The target was a ribosomal L7Ae/L30e/S12e/Gadd45 family protein from Megamonas.

Target sequence: MKSRKLINILSMACRAGKILSGEFVIEKALAGRHNIKLILLAEDTAQATQAKYEKLAEKHKILLRKTPLTKEELANSIGKTDRAAAAVCDDGFGKAVLKILDN

Starting nanobody, numbered sequentially along its chain: EVQLVESGGGLVQPGGSLTLSCAASGFTISDKAMAWYRQAPGKKRELVAGIFELDTTYYMDSVKGRFTISRDNAKNSVYLQMNSLRAEDTAVYYCATNDPSGNIGRRGRPELLWGQGTLVTVSS

Predicted structure:
Amino acid sequence: MKSRKLINILSMACRAGKILSGEFVIEKALAGRHNIKLILLAEDTAQATQAKYEKLAEKHKILLRKTPLTKEELANSIGKTDRAAAAVCDDGFGKAVLKILDN
Amino acid sequence: EVQLVESGGGLVQPGGSLTLSCAASGFTISDKAMAWYRQAPGKKRELVAGIFELDTTYYMDSVKGRFTISRDNAKNSVYLQMNSLRAEDTAVYYCATNDPSGNIGRRGRPELLWGQGTLVTVSS
């Protein structure tokens, strides 16, 4: 139930150009001017990768959430292959995702 | 048969207002992500506004404060109130949602169900 709702919102956010993915892309965006509101982790993200995103999120004071999506599901929702994480770059989409995850 | 039907488009002067309607049939919209897109001639289709679970919303930057998306679950309809219209808002407006049958697109994203569109022209 949550997984399908998440996929639907993320696919719309991606079509609106409000999703970043890839560790290098997200890290580079955080180092400059960005609009990242929420970082999402796949449920099967490797511990080392998760730790990197947790440190990035803490450093830049960005909310981070683990999702029930596998790397395949997360990547598919945004038209990619195998993504451990995605960044939501809009307050409205960020609030919508948080409402699904935190209920 | 699942369907989205837009209405309410027309010719309006700059600064004017229009209300677009989108009636859904063959499925219920009550807990679905619903959206308005627009496409101007020669441009790609762009997301204008969305309304999601528990009525959280998204607006593209250029329409914030001027447009309001809403839904009426009893009428199974979504609306876009457009105020302070500008020439740049001229486009065909489409209602959309993720395909209720769950079809997945070529790149693994959910496919969209689209309406046929309603033309909005903002011109003096």
């Amino acid at each position: 139930m949550k997984s399908r709702k998440l996929i639907n919102i993320l696919s719309m956010a991606c079509r609106a150009g409000k999703i970043l993915s890839g560790e290098f892309v997200i890290e580079k965006a955080l180092a400059g001017r960005h609009n990242i509101k929420l970082i999402l982790l796949a449920e099967d993200t490797a511990q080392a990768t998760q730790a990197k995103y947790e440190k990035l999120a803490e450093k830049h004071k960005i909310l981070l959430r683990k999702t029930p999506l596998t790397k395949e599901e997360l990547a598919n929702s945004i038209g990619k292959t195998d993504r451990a994480a995605a960044a939501v770059c809009d307050d409205g989409f960020g609030k919508a995702v948080l409402k699904i995850l935190d209920n | 048969e699942v369907q989205l039907v837009e209405s309410g488009g027309g010719l309006v002067q700059p600064g004017g207002s229009l209300t677009l309607s989108c009636a859904a049939s063959g499925f219920t919209i009550s807990d679905k992500a619903m959206a308005w897109y627009r496409q101007a001639p020669g441009k790609k289709r762009e997301l204008v506004a969305g309304i999601f679970e528990l009525d959280t919303t998204y607006y593209m930057d250029s329409v914030k404060g001027r447009f309001t998306i809403s839904r009426d679950n009893a009428k199974n309809s979504v609306y876009l109130q457009m105020n302070s219209l500008r020439a740049e808002d001229t486009a065909v407006y489409y209602c959309a949602t993720n395909d209720p049958s769950g079809n997945i697109g070529r790149r693994g994203r959910p496919e969209l169900l689209w309406g046929q569109g309603t033309l909005v022209t903002v011109s003096s």

All structures and outcomes described here were predicted by computation, and none was measured in an experiment.

## Step 1: I104P

The mutation I104P replaced a CDR3 isoleucine that had no persistent contact with the target. The variant was predicted to lower affinity, so the starting nanobody remained the current lead. Pro104 only grazed the target's Asn76, and binder Arg109 lost its contact with target Ser77. Proline restricts the backbone and may have disturbed the loop in this sequence context.

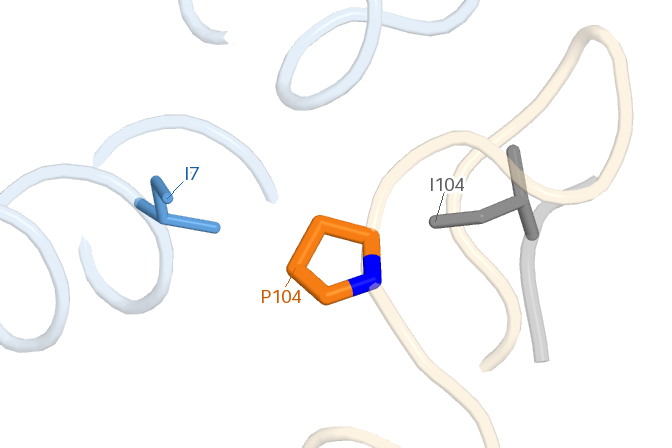
I104P near target Ile7, with the old binder superposed on the new pose, the old side chain in gray, the new in orange and the target residue in blue. Only one of the repeated predictions is pictured each time, with dashes for its possible hydrogen bonds; only those that persist from model to model count as bonds in the text.

## Step 2: A33N

In CDR1, A33N enlarged an alanine that rested against target Met12. Modelling indicated a stronger interface, and the variant became the current lead. Asn33 still touched Met12, while binder Leu54 gained a backbone hydrogen bond to target Lys99 and contact with Ile100. However, the binder lost Ala35's contact with Met12, Glu53's salt bridge to target Lys5 and Asn98's hydrogen bond to target Asn8. The benefit may have come indirectly, from a change in how the binder sat.

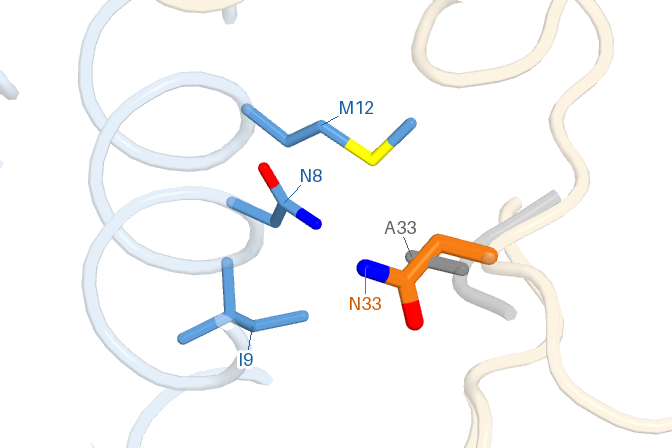
A33N beside target Asn8, Ile9 and Met12.

## Step 3: L54I

L54I altered the CDR2 leucine that lay against target Lys99 and Ile100. Compared with the current lead, the variant was predicted to be the weaker binder and was dropped. Ile54 touched target Ala96 and Lys99 but lost Ile100 and the backbone hydrogen bond to Lys99. Branching closer to the backbone probably fitted this site less well.

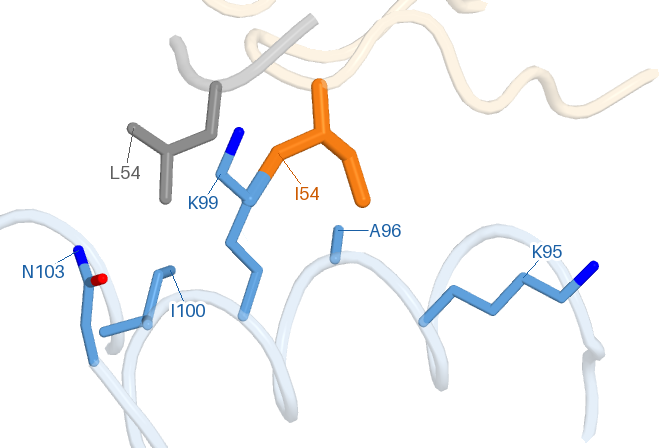
L54I among target Ala96, Lys99 and Ile100.

## Step 4: Y58K and N98W

The binder was altered by Y58K, at a CDR2 tyrosine touching target Asp90 and Phe93, and N98W, at a CDR3 asparagine touching target Asn8. Its predicted grip loosened greatly, and neither mutation was kept. No reliable bound arrangement emerged. Either the new charge near Phe93 or the added bulk near Asn8 could have been responsible.

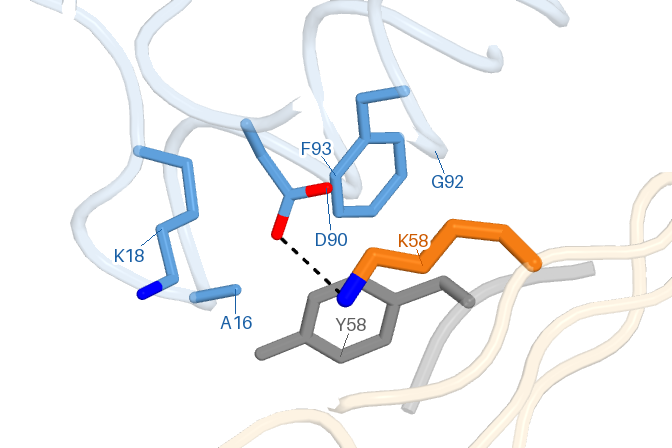
Y58K with target Asp90, Gly92 and Phe93.

## Step 5: F52G and L112D

F52G removed a CDR2 ring seated among target Ile9, Met12, Phe93 and Ala96, while L112D replaced a CDR3 leucine lying against target Arg15. The result was expected to bind far more poorly than the current lead and was discarded. The binder could not be placed with confidence. Emptying a hydrophobic patch was a plausible cause, although the aspartate's effect could not be separated from it.

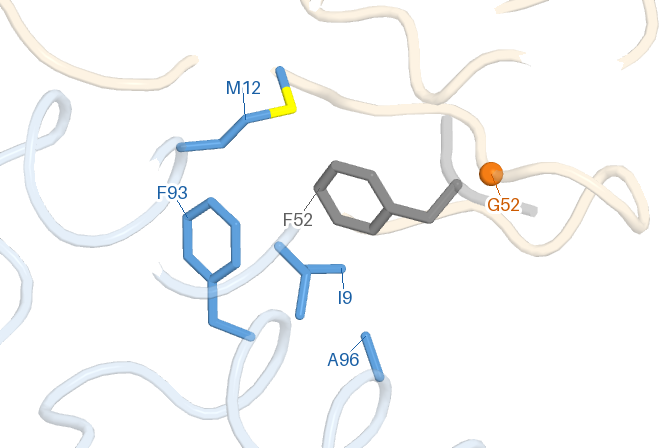
F52G with target Ile9, Met12, Phe93 and Ala96.

## Step 6: F52N and L54I

F52N put an amide at the same hydrophobic patch, and L54I again changed the residue beside target Lys99 and Ile100. The pair was predicted to lower affinity sharply and was not retained. Once more, there was no dependable structure to inspect. Because L54I alone had cost less, replacing Phe52 with a small polar residue probably added to the damage.

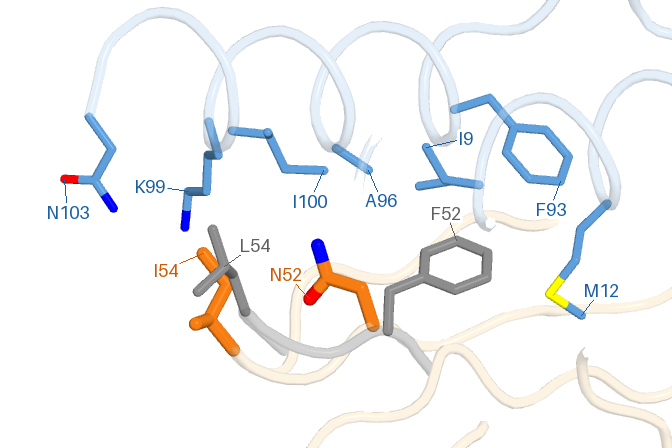
F52N and L54I with target Ile9, Met12, Phe93, Lys99 and Ile100.

## Step 7: T56I and R107K

T56I changed a CDR2 threonine touching target Ala96, and R107K a CDR3 arginine with a backbone hydrogen bond to target Asn76. The modelled interface weakened, and the current lead stood. Ile56 spread across target Lys95, Ala96 and Lys99, and Lys107 preserved the backbone bond. Binder Glu53 regained its salt bridge, but Leu54 lost its bond to Lys99 and its contact with target Ile100. Those losses may have outweighed the gains, though neither mutation could be singled out.

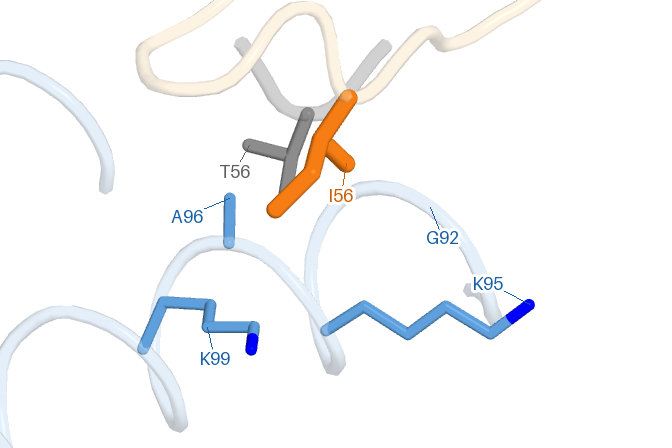
T56I facing target Gly92, Lys95, Ala96 and Lys99.

## Step 8: N98F and R109L

Within CDR3, N98F replaced the asparagine at target Asn8, and R109L an arginine that touched target Gly79 and lay near the similarly charged Arg15. The variant was predicted to be a much weaker binder than the current lead and was set aside. Phe98 contacted target Asn8 and Met12, and Leu109 met target Ser77. Binder Glu53 recovered its salt bridge, while Leu54 parted from target Ile100. As in step 4, a large ring at position 98 accompanied a large loss, suggesting crowding without establishing it.

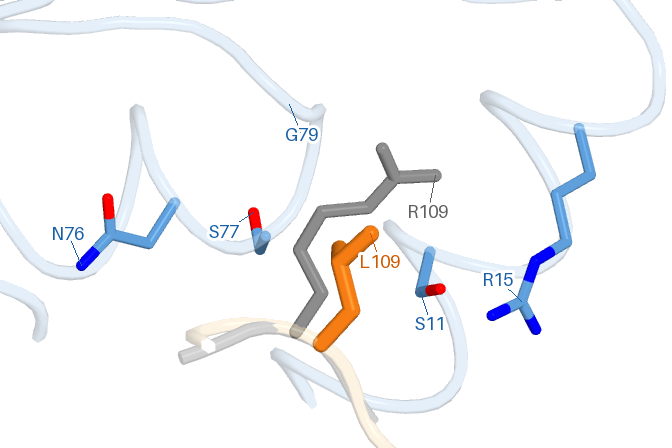
R109L near target Arg15, Ser77 and Gly79.

## Step 9: Y58I

Y58I exchanged the tyrosine over target Asp90 and Phe93 for an aliphatic residue. The computed grip loosened, and the tyrosine was retained. Ile58 touched target Gly92 and Phe93 but not Asp90. Binder Ala35, Glu53 and Thr56 gained interactions, whereas Leu54 lost its hold on target Lys99 and Ile100. A wholly nonpolar side chain may have been ill suited beside the aspartate, although the changes elsewhere could also have mattered.

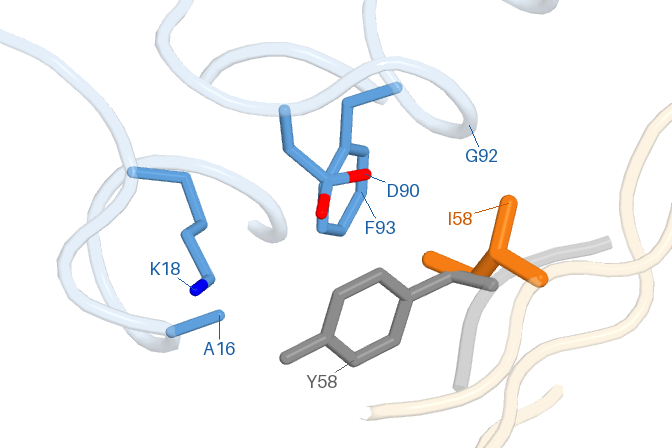
Y58I beside target Asp90, Gly92 and Phe93.

## Step 10: L54F and G105F

L54F enlarged the leucine against target Lys99 and Ile100, and G105F added a ring at a CDR3 position with no lasting target contact. The variant was expected to bind better and became the current lead. Phe54 lay along target Lys99 and reached Asn103, while Phe105 found no steady partner. Binder Glu53 regained its salt bridge to target Lys5, and Pro110 lost a backbone hydrogen bond to target Arg15. A flat ring may have suited the hydrocarbon stem of Lys99, but an effect of Phe105 on loop shape was also possible.

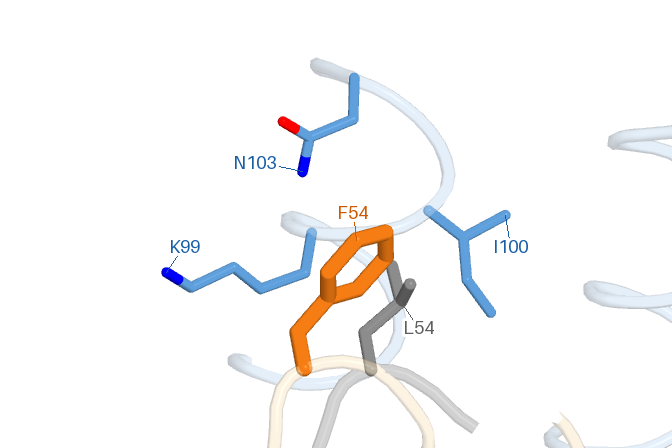
L54F alongside target Lys99, Ile100 and Asn103.

## Step 11: F52Y, Y58F, R106G and R109K

F52Y added a hydroxyl at the hydrophobic patch, and Y58F removed one beside target Lys18, Asp90 and Phe93. In CDR3, R106G and R109K replaced arginines that brushed target Asn76 and touched Ser77, respectively. The combination was predicted to lower affinity and was rejected. Tyr52 lost target Ala96, and Phe58 exchanged target Asp90 for Ala16. Gly106 made no stable contact, while Lys109 touched target Ile78 and formed a backbone hydrogen bond with Asn76. The relocated hydroxyl may have matched the surface less well, but no single cause was isolated.

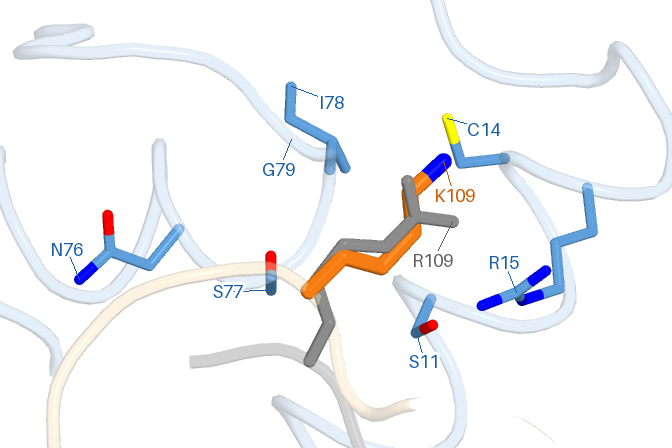
R109K among target Arg15, Asn76, Ser77 and Ile78.

## Step 12: Y58T

Y58T shortened the side chain that contacted target Lys18, Asp90 and Phe93. Modelling left the interface about as strong as before, and the current lead was unchanged. Thr58 hydrogen-bonded to Asp90 and rested against target Gly92 and Phe93, while binder Phe52 lost contact with target Met12. The new bond plausibly compensated for the missing ring.

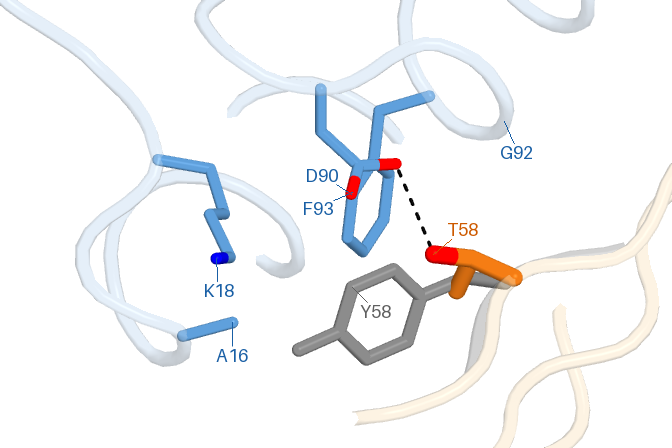
Y58T with target Lys18, Asp90, Gly92 and Phe93.

## Step 13: F54M, Y58V, G108K and P110S

F54M replaced the ring at target Lys99 and Asn103, and Y58V the ring at target Lys18, Asp90 and Phe93. In CDR3, G108K changed a glycine skimming target Ile7, Asn76 and Ser77, and P110S a proline against target Asn8 and Ser11. Relative to the current lead, this was predicted to be the weaker binder, and it was not kept. Met54 retained only Lys99, Val58 only Phe93, and Lys108 a faint contact with Ile7. Ser110 hydrogen-bonded to Asn8 and Ser11, but these bonds and gains elsewhere may not have offset the reduced CDR2 packing.

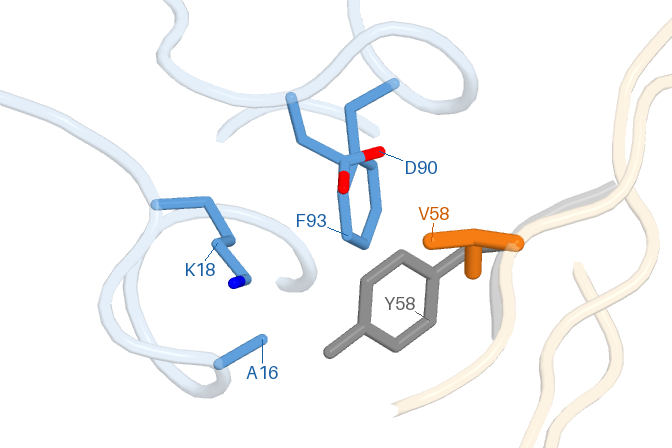
Y58V with target Ala16, Lys18, Asp90 and Phe93.

## Step 14: D31W, Y58T, I104M and G108A

Y58T, at the tyrosine over target Asp90 and Phe93, was combined with D31W, at a CDR1 position without steady contact, and with I104M and G108A. Binder Ile104 had grazed target Arg4, and Gly108 had skimmed target Ile7, Asn76 and Ser77. The predicted grip stayed much as it was, as did the current lead. Thr58 again bonded to Asp90, Met104 leaned on Ile7, Ala108 only brushed it, and Trp31 remained unengaged. Binder Arg106 gained contacts, including a salt bridge to target Glu73, perhaps balanced by Phe52 and Phe54 losing target Met12 and Asn103, respectively.

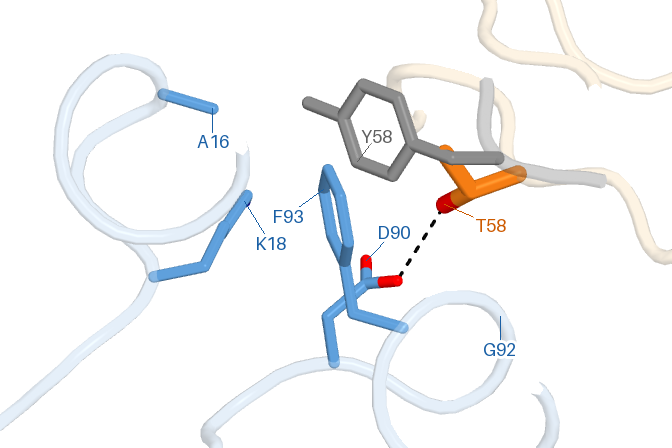
Y58T near target Asp90, Gly92 and Phe93.

## Step 15: Y58K and D99E

Y58K again replaced the tyrosine at target Lys18, Asp90 and Phe93. D99E lengthened a CDR3 aspartate that formed a salt bridge with target Arg4 and a hydrogen bond with Asn8. The variant was expected to be a poorer binder than the current lead and was dropped. The binder shifted on the target, and although Lys58 formed a salt bridge with Asp90, Glu99 held no steady contact. Losing the aspartate's polar interactions may have cost more than the new ion pair supplied.

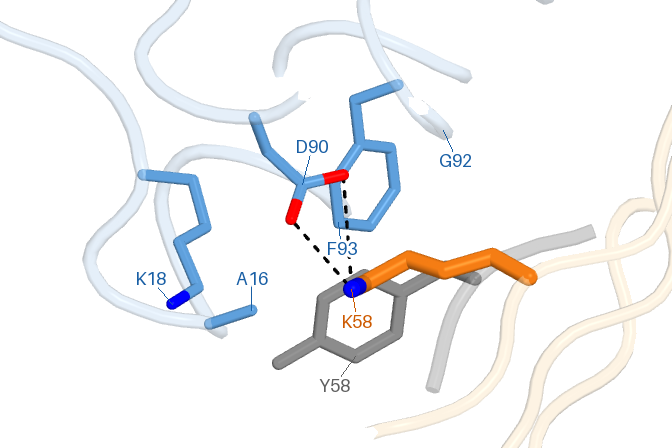
Y58K facing target Lys18, Asp90, Gly92 and Phe93.

## Step 16: F52L and R109G

F52L substituted leucine for the ring among target Ile9, Met12, Phe93 and Ala96, and R109G removed a side chain touching target Ser77. The pair was predicted to reduce affinity and was not carried forward. Leu52 reached only Phe93 and Ala96, Gly109 made only glancing contacts, and binder Leu47 parted from Phe93. Leucine was probably too small to span the patch, although loss of the arginine may have contributed.

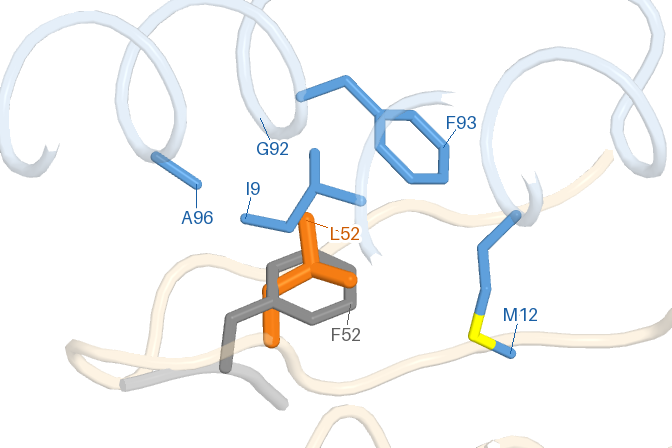
F52L among target Ile9, Met12, Phe93 and Ala96.

## Step 17: Y58W

Y58W enlarged the aromatic side chain against target Lys18, Asp90 and Phe93. Modelling indicated a far weaker interface, and the current lead stood. Trp58 nevertheless hydrogen-bonded to Asp90 and touched target Gly92 and Phe93, although it lost Lys18 and binder Thr56 lost target Lys95. These contacts did not explain so large a penalty; the bulky indole may have been difficult to accommodate.

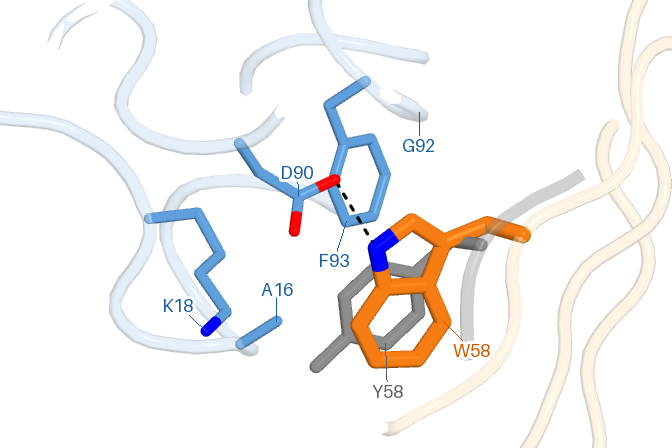
Y58W beside target Lys18, Asp90, Gly92 and Phe93.

## Step 18: T28S, T56I, Y58T and I104P

T28S changed a CDR1 residue with no steady contact, and T56I the threonine along target Lys95, Ala96 and Lys99. Y58T replaced the tyrosine at target Lys18, Asp90 and Phe93, and I104P the isoleucine grazing target Arg4. Against the current lead, the variant was predicted to be the stronger binder, and all four mutations were adopted.

Ile56 extended its contacts to target Gly92, Thr58 bonded to Asp90, and Pro104 settled against target Arg4 and Ile7, while Ser28 stayed unengaged. Binder Asn98 and Gly108 gained hydrogen bonds to target Ser11 and Asn76, respectively, although Phe52 lost target Met12 and Phe54 lost target Asn103. Earlier, I104P alone and T56I with R107K had fared worse, and Y58T had been neutral. Their value therefore seemed to depend on the surrounding sequence, and no one mutation could be credited.

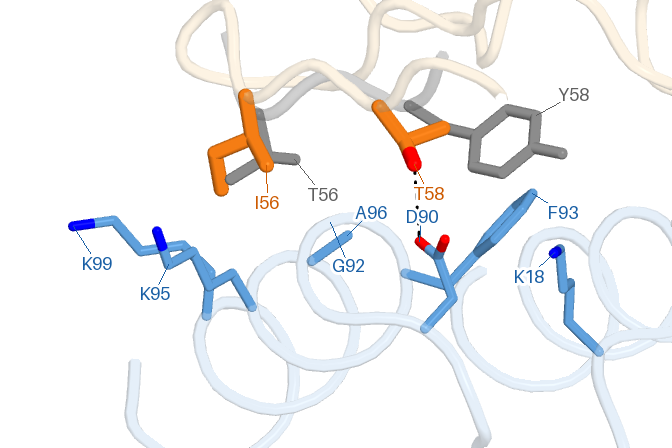
T56I and Y58T with target Asp90, Gly92, Phe93, Lys95, Ala96 and Lys99.

## Step 19: R109T and P110A

R109T replaced an arginine that now touched target Ser11, Cys14, Arg15, Ser77 and Ile78 and shared a backbone hydrogen bond with Asn76. P110A replaced a proline against target Ile7 and Ser11. The computed grip was essentially maintained, and the current lead was kept. Thr109 had no lasting contact, Ala110 only brushed Ser11, and binder Arg107 gained contact with Asn76. Relief of charge repulsion near Arg15 may have balanced the lost packing.

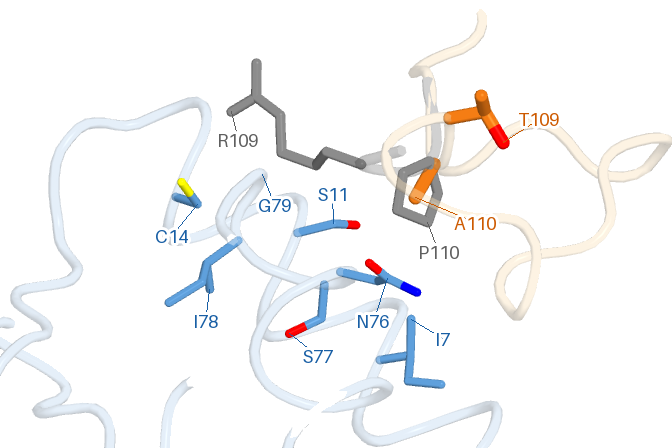
R109T and P110A near target Ile7, Ser11, Asn76 and Ser77.

## The resulting design and the target's preferences

The best design came from step 18 and carried T28S, A33N, L54F, T56I, Y58T, I104P and G105F. It was predicted to bind far better than the starting nanobody, with a confidently modelled interface.

Final sequence: EVQLVESGGGLVQPGGSLTLSCAASGFSISDKNMAWYRQAPGKKRELVAGIFEFDITTYMDSVKGRFTISRDNAKNSVYLQMNSLRAEDTAVYYCATNDPSGNPFRRGRPELLWGQGTLVTVSS

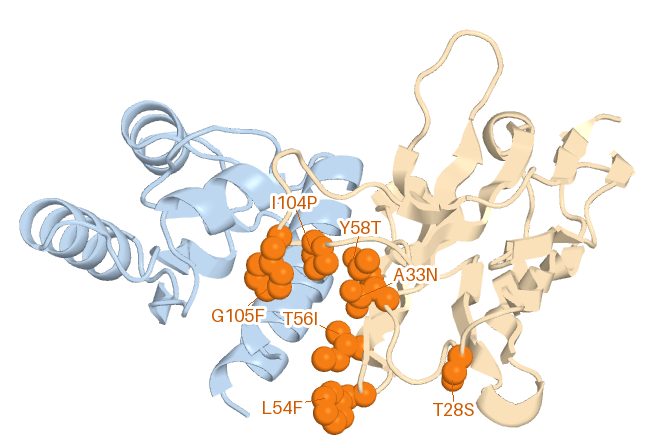
The whole final complex, with the target in pale blue, the binder in pale orange and side chains that differ from the start as orange spheres.

The predictions favored a binder that covered the target's helical face with largely hydrophobic CDR2 side chains. Phe52, supported by framework Leu47, occupied the patch around target Phe93, and every variant replacing it fared worse, though each carried other mutations. Phe54 and Ile56, both acquired in combinations, lay along the helix bearing target Lys99. At binder position 58, tyrosine or threonine suited the boundary between target Asp90 and Phe93. In CDR1, asparagine at position 33, beside target Met12, was the only improvement made by a single mutation.

In CDR3, the predictions favored keeping the short polar Asn98 and Asp99 near target Asn8, and the best design placed Pro104 and Phe105 against target Arg4 and Ile7. Binder positions 109 and 110 tolerated smaller residues despite their extensive contacts. The predictions argued most directly against isoleucine at position 54 and isoleucine or tryptophan at 58. Less directly, through combined mutations, they also disfavored small or polar residues at 52, lysine at 58 and large aromatic rings at 98.